Student: The target is an HTH TetR-type domain-containing protein from Actinomycetota: MARESTRRRLTAKQADTVERLSRAAMTVLGREGFSGLTIRMVAAEAGIGAATAYTYFSSKEHLVAEIFWRRLALTPAPTVDSPDRIIRVVTVLRHIALLVADEPELAGAVTAALLGSDPDVEHLRRRIGTEIHDRLATAVGPGGEPDLVDSLELLYSGALVRAGMGYGSYQQIADRLEKSARLLLSAAS

The starting minibinder has 65 residues: GEEELLEEAGRQFEERFRAPPPDSNKLAKVLLEVKRENGLTEKELNELFDYLEEHSEEFRREIAR

Predicted structure:
Amino acid sequence: MARESTRRRLTAKQADTVERLSRAAMTVLGREGFSGLTIRMVAAEAGIGAATAYTYFSSKEHLVAEIFWRRLALTPAPTVDSPDRIIRVVTVLRHIALLVADEPELAGAVTAALLGSDPDVEHLRRRIGTEIHDRLATAVGPGGEPDLVDSLELLYSGALVRAGMGYGSYQQIADRLEKSARLLLSAAS
Amino acid sequence: GEEELLEEAGRQFEERFRAPPPDSNKLAKVLLEVKRENGLTEKELNELFDYLEEHSEEFRREIAR
């Protein structure tokens, strides 16, 4: 059986199982909240055996991190055809920030999950970080300062944490993230 | 048949592990090895998992007395 802790490619059947568990997890998360969610509940919701679900996900933190990773990976970075670096970066930042905009239970769960020590979460955290870094670096473009991408990542991380805490609507948090990014990018020029 | 295969897998599990695993994820990982070694189906894996989780709870209750 393919083991997801190393993130090797899934067979078509295994990919379907992961997708079914992910959809079921969203249902259970909305019903029970993250603190009440268990892998067994998700398995039952999906019509999948509990042991089978545990072979795919070591923890609810792992499951939630995988859901967020899949959204990031499957949602293409916006194509921004602008000579203005600020427009490119702000567009990318808002896009990433709004991935969970309509799902506050998921946003909170992602924040809690990504701070966890589960080795499978550590792997996903690294993949998520690399993807966000690459999207921001592309948006900044050639000749950008090395610390600029790092600073934009810190801004995004702060926005994600605030979203997870329930501070403001996701539109308000995206707007504040844009304003902060514009200030940072103006200072760097 | 299926019952006999599950009984043999359960016996092999008990020989290999003297105490129940500490959580459901670790039990599932161990049983994946048992499945591979005994040619169990996914259905049989899940039946064995549920059986062993139930017995693990009984074991904990008896120790707590």
């Amino acid at each position: 059986m393919a083991r997801e802790s190393t993130r090797r490619r899934l067979t078509a059947k295994q990919a379907d199982t992961v997708e079914r568990l992910s959809r079921a997890a969203m249902t259970v998360l909305g019903r029970e909240g993250f603190s009440g969610l268990t892998i067994r509940m998700v398995a039952a919701e999906a019509g999948i055996g509990a042991a089978t679900a545990y072979t795919y996900f070591s923890s609810k933190e792992h499951l939630v991190a995988e859901i967020f990773w899949r959204r990031l990976a499957l949602t293409p970075a916006p194509t921004v055809d602008s000579p203005d670096r600020i427009i490119r970066v702000v567009t990318v930042l808002r896009h990433i920030a709004l991935l969970v905009a309509d799902e506050p239970e998921l946003a909170g769960a992602v924040t809690a999950a990504l701070l966890g020590s589960d080795p499978d979460v550590e792997h996903l955290r690294r993949r998520i970080g690399t993807e966000i870094h690459d999207r921001l670096a592309t948006a900044v473009g050639p000749g950008g300062e090395p610390d600029l991408v790092d600073s934009l990542e810190l801004l995004y991380s702060g926005a994600l944490v605030r979203a997870g805490m329930g501070y403001g609507s996701y539109q308000q948090i995206a707007d504040r993230l844009e304003k902060s990014a514009r200030l940072l990018l103006s200072a760097a020029s | 048949g299926e019952e006999e295969l599950l009984e043999e897998a359960g016996r092999q599990f008990e020989e290999r592990f003297r105490a129940p695993p500490p959580d459901s994820n670790k039990l599932a990982k161990v049983l994946l090895e048992v499945k591979r070694e005994n040619g169990l189906t996914e259905k049989e894996l899940n039946e064995l998992f549920d059986y062993l989780e139930e017995h693990s709870e009984e074991f904990r209750r008896e120790i707590a007395r």

Where do they meet?

Tutor: Mainly along the target's stretch from G49 to S58. Binder N46 hydrogen-bonds to the backbone of target A50, A51 and T52, and to the T52 side chain, which binder E42 also bonds. Binder A28, L32, L45 and F49 cover a patch including target A51, Y54 and T55, while binder D50 and E53 form salt bridges with target R40. All structures and outcomes here are predicted, not measured.

Student: What does E to A at binder position 53 do?

Tutor: Computed binding goes up sharply. This helix 3 position loses its salt bridge to target R40, but binder S24 gains a hydrogen bond to the backbone of target D118, and binder N25 meets target P119. Perhaps releasing the bridge lets the binder settle more favorably. This mutant becomes the baseline.

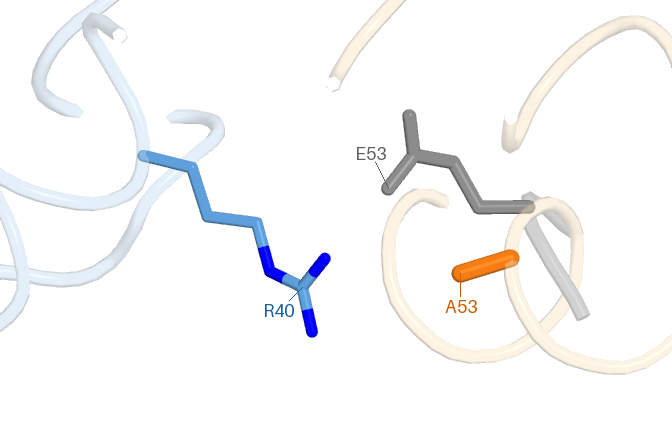
E to A at position 53 near target R40, with the old side chain gray, the new one orange and target residues blue. Each close-up shows one of several predicted models, with close polar atoms joined by dashes; some don't hold up in repeat predictions, and the text doesn't count them.

Student: And K to H at position 29?

Tutor: The predicted effect is strongly negative. Neither side chain, on helix 2, holds a target contact. Binder N25 loses target P119, but that hardly explains so large a drop. K29 stays.

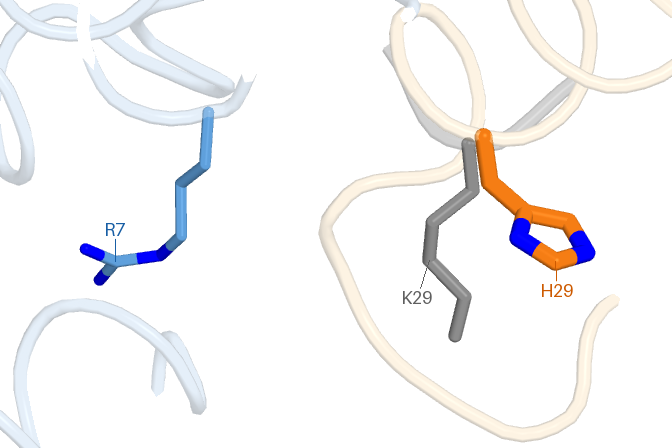
K to H at position 29, with target R7.

Student: How about N to K at position 25, A to E at 28 and N to S at 46?

Tutor: That mutant scores far below the baseline and cannot be placed reliably, so it is dropped. Previously, binder N25 lies against target P119, and binder A28 against target Y54 and S58. Serine may be too short for the hydrogen bonds of binder N46, though any of the three could be responsible.

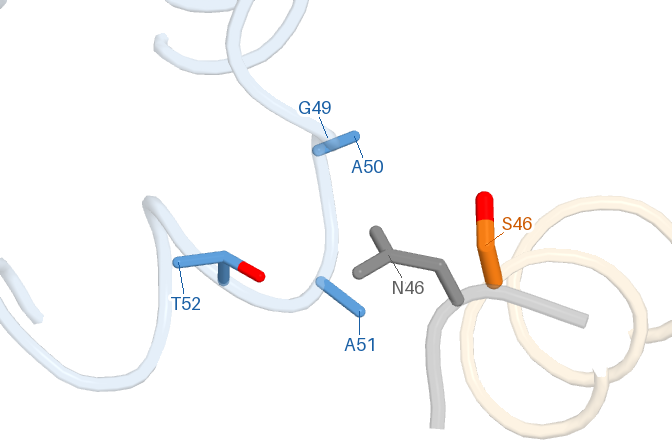
N to S at position 46, with target G49, A50, A51 and T52.

Student: What happens with L to F at position 45?

Tutor: It is expected to hurt. Leucine, on helix 3, rests on target A51; phenylalanine keeps that contact and adds target T55. The rigid ring may fit less comfortably despite touching more. L45 stays.

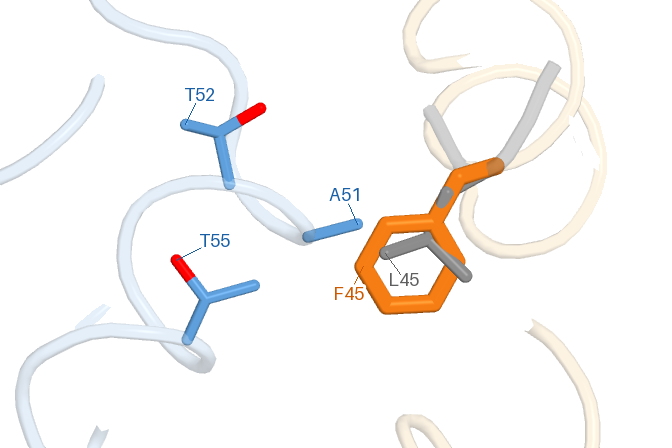
L to F at position 45, with target A51, T52 and T55.

Student: Take L to N at position 27, A to R at 28 and I to L at 63.

Tutor: Computed binding goes down steeply, and no trustworthy complex emerges. In the baseline, binder L27 and A28 lean on target Y54, and binder I63 on target R40. Polar groups may suit that aromatic ring poorly, but the effects cannot be separated. None is kept.

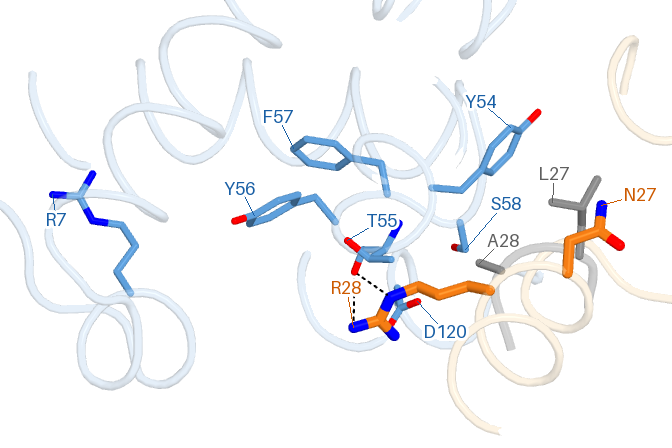
A to R at position 28 and L to N at 27, with target residues including Y54, T55 and S58.

Student: And A to S at position 64?

Tutor: It underperforms in silico, so alanine stays. Both side chains, on helix 4, only graze target T38, and the contacts do not explain the difference.

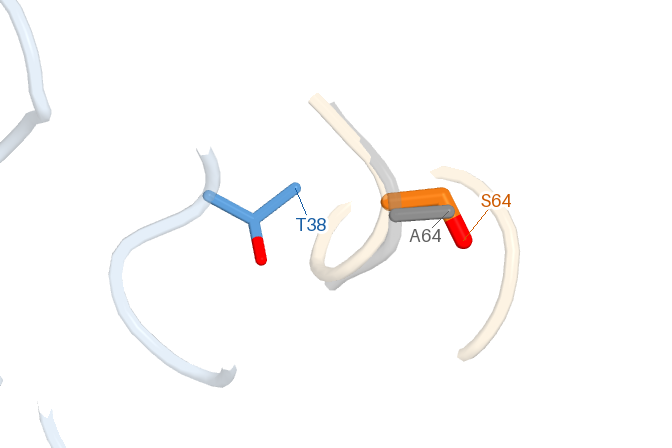
A to S at position 64, with target T38.

Student: What about N to D at position 46 with R to Y at 65?

Tutor: The pair is expected to hurt greatly, leaving the binding mode uncertain. Binder R65 only brushes target L37, T38 and K60, whereas binder N46 bonds to the target's backbone. Aspartate keeps the shape but trades a hydrogen-bond donor for a charge that may be costly to bury. Neither substitution is isolated, and neither is kept.

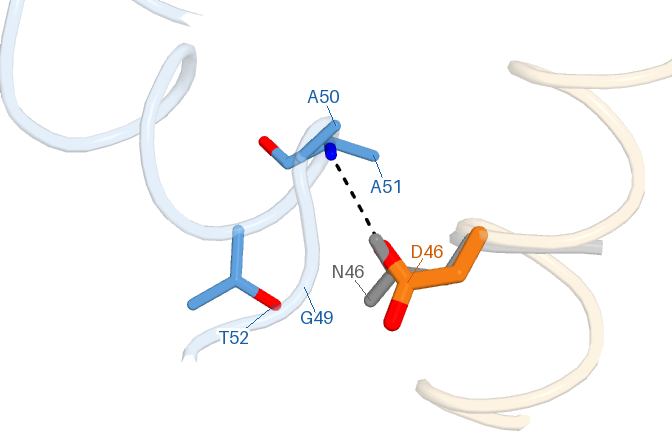
N to D at position 46, with target G49, A50, A51 and T52.

Student: And N to M at position 46 alone?

Tutor: It scores far below the baseline, with no dependable placement. Methionine cannot reproduce the amide's hydrogen bonds to target A50, A51 and T52. That suggests the network matters, consistent with the serine and aspartate mutants. N46 stays.

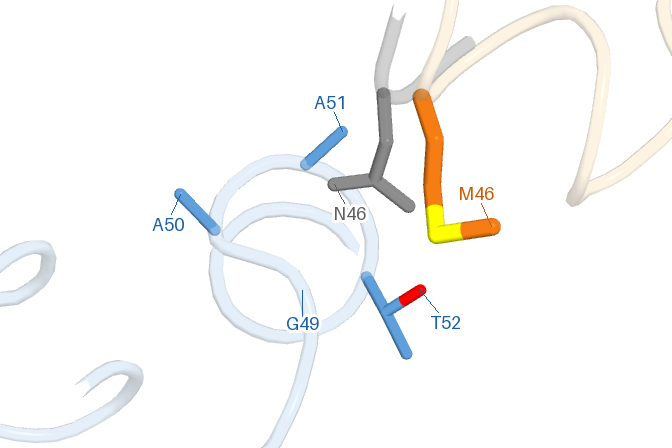
N to M at position 46, with target G49, A50, A51 and T52.

Student: How do N to G at position 25, N to H at 38 and I to A at 63 fare?

Tutor: Their predicted effect is strongly negative, and the new contacts are unresolved. Binder N38 has no lasting contact to lose. Glycine might loosen the loop beside target P119, or alanine might give up isoleucine's packing against target R40. The baseline stands.

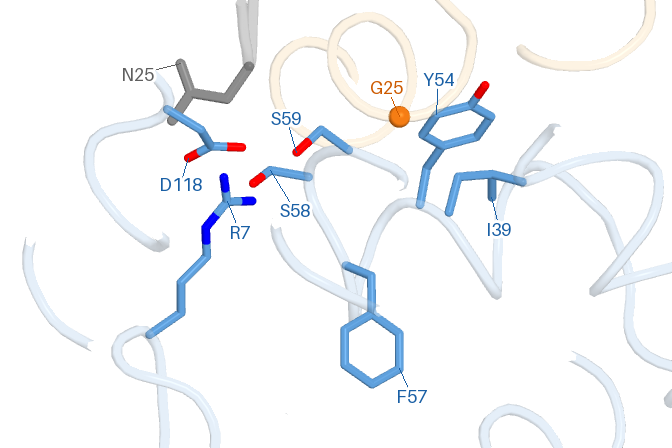
N to G at position 25, overlaid on the baseline's pose, with target residues including Y54, S58 and D118.

Student: What does L to K at position 45 do?

Tutor: Computed binding goes down sharply, without a credible docked structure. Lysine would bring a charge to where leucine covers the methyl group of target A51, probably a poor match. Leucine remains.

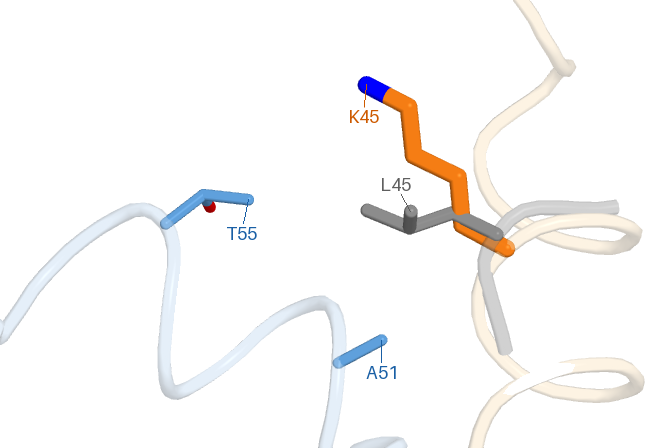
L to K at position 45, with target A51 and T55.

Student: Consider A to P at position 28, L to Y at 45 and R to K at 65.

Tutor: This mutant underperforms badly in silico, and its position on the target is unclear. Proline could distort helix 2 beside target Y54 and S58, and tyrosine could crowd target A51. Lysine preserves the charge at the binder's tail. The blame cannot be divided, and all three are discarded.

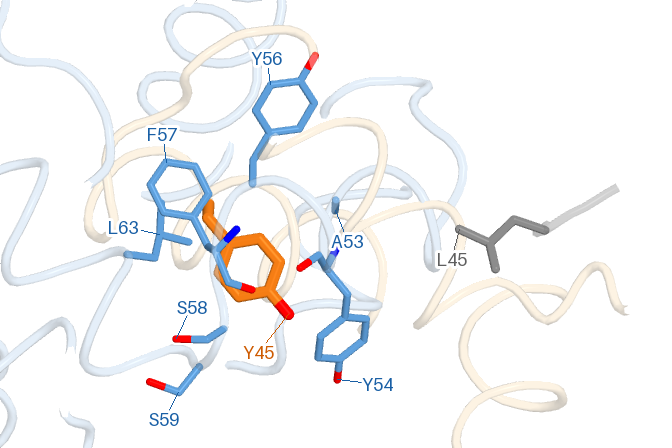
L to Y at position 45, overlaid on the baseline's pose, with target residues including Y54, F57 and S58.

Student: What about P to L at position 20 with E to D at 37?

Tutor: The predicted effect is positive, and both join the baseline. Neither the loop position, 20, nor the helix 2 position, 37, steadily touches the target before or after. Binder S24 and N25 even lose their contacts with target D118 and P119, so those appear dispensable. The contacts leave the gain unexplained.

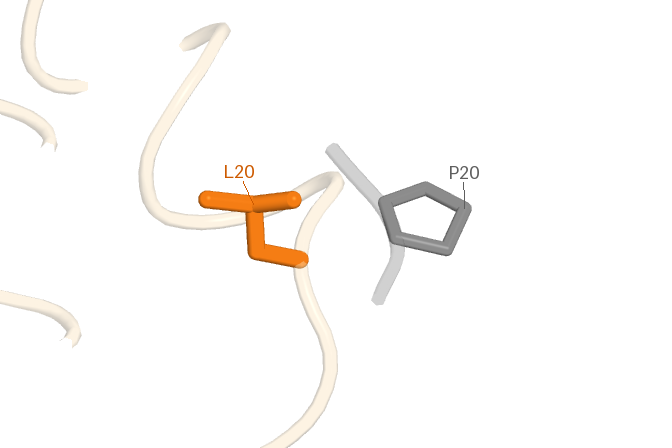
P to L at position 20, with no target residue close enough to draw.

Student: And A to L at position 28 with L to M at 32?

Tutor: Together they score far below the baseline. Alanine sits snugly against target Y54 and S58, whereas leucine only skims them and T55. Methionine keeps target T55 but loses target M1, and binder L31 comes off target Y54. Added bulk may push helix 2 away, though either substitution could contribute. Neither is kept.

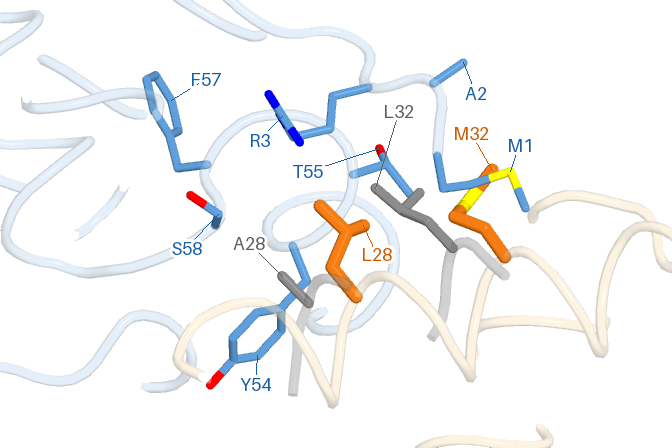
A to L at position 28 and L to M at 32, with target residues including M1, Y54, T55 and S58.

Student: How about L to F at position 27, F to L at 49 and R to Y at 65?

Tutor: They are expected to hurt substantially, and the modelled complex is unreliable. Binder F49 spans target A50, A51 and Y54, and binder L27 also meets that tyrosine. Moving the ring from one position to the other may spoil this fit, although the tail substitution could matter too. The baseline is unchanged.

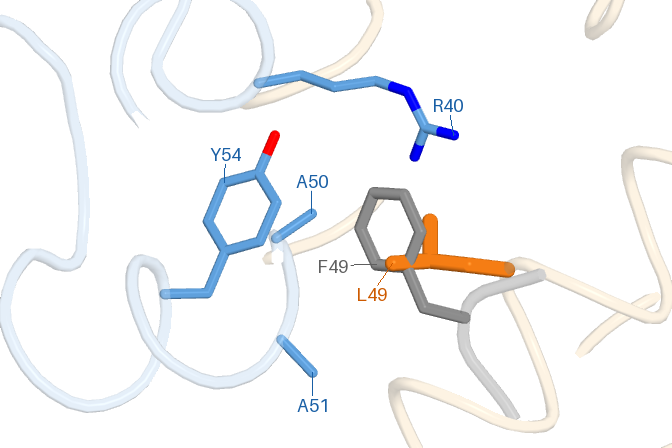
F to L at position 49, with target R40, A50, A51 and Y54.

Student: Take D to N at position 23, L to I at 27 and R to H at 65.

Tutor: This mutant outperforms the baseline in silico and replaces it. Binder N23 lightly touches target D118 and P119 as well as S117, which aspartate already brushes. Isoleucine keeps target Y54, histidine keeps the tail's glancing contacts, and binder L31 gains target A51. Helix 2 may sit better, but no single substitution earns the credit.

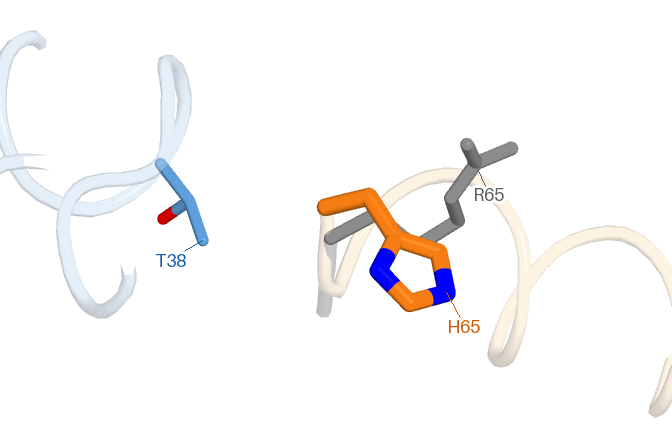
R to H at position 65, with target T38.

Student: What about I to M at position 27, L to Y at 32 and A to W at 53?

Tutor: Computed binding goes down, so none is kept. Methionine retains target Y54, and tryptophan presses against target R40, which alanine scarcely reaches. However, tyrosine loses leucine's contact with target T55, and binder L31 loses target A51. The losses along helix 2 may outweigh the new contact.

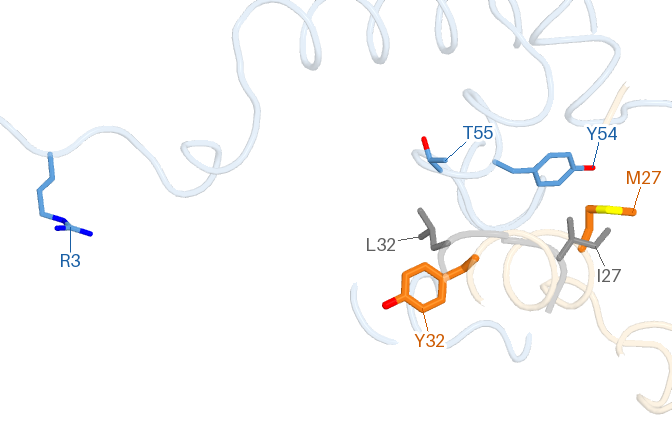
L to Y at position 32 and I to M at 27, with target R3, Y54 and T55.

Student: Which design comes out best overall?

Tutor: The one carrying L20, N23, I27, D37, A53 and H65, which scores far above the start: GEEELLEEAGRQFEERFRALPPNSNKIAKVLLEVKRDNGLTEKELNELFDYLAEHSEEFRREIAH

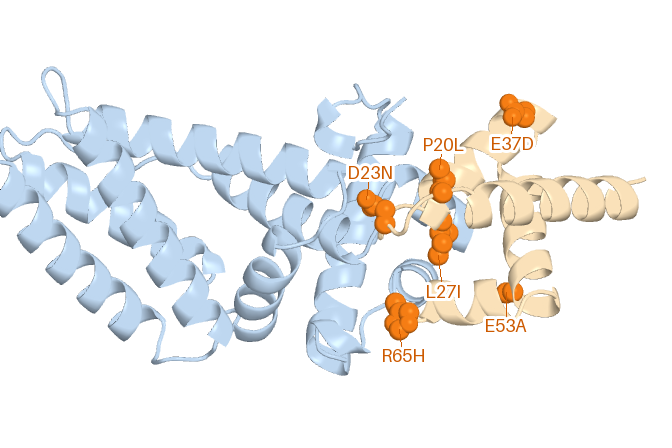
The final complex, with the target pale blue, the binder pale orange and side chains that differ from the start as orange spheres.

Student: So what does this target want from a binder?

Tutor: The predictions favor a polar anchor beside closely fitted nonpolar packing. On the binder's helix 3, that means the N46 amide bonding to the target's backbone at A50 to T52, and E42 accepting a hydrogen bond from target T52. Alongside go leucine at 45, against target A51, and an aromatic ring at 49, reaching target Y54.

On helix 2, they favor aliphatic side chains at 27, 31 and 32 and a small alanine at 28, together covering target A51, Y54, T55 and S58. Near target R40, they favor nonpolar packing from binder I63 and alanine over glutamate at binder position 53.

They disfavor replacing binder N46, putting a charge or ring at 45, and histidine at 29 or serine at 64. Enlarging 28 or shrinking 49 also looks risky, though that evidence comes only from combined substitutions. An extra contact or salt bridge does not by itself improve predicted binding.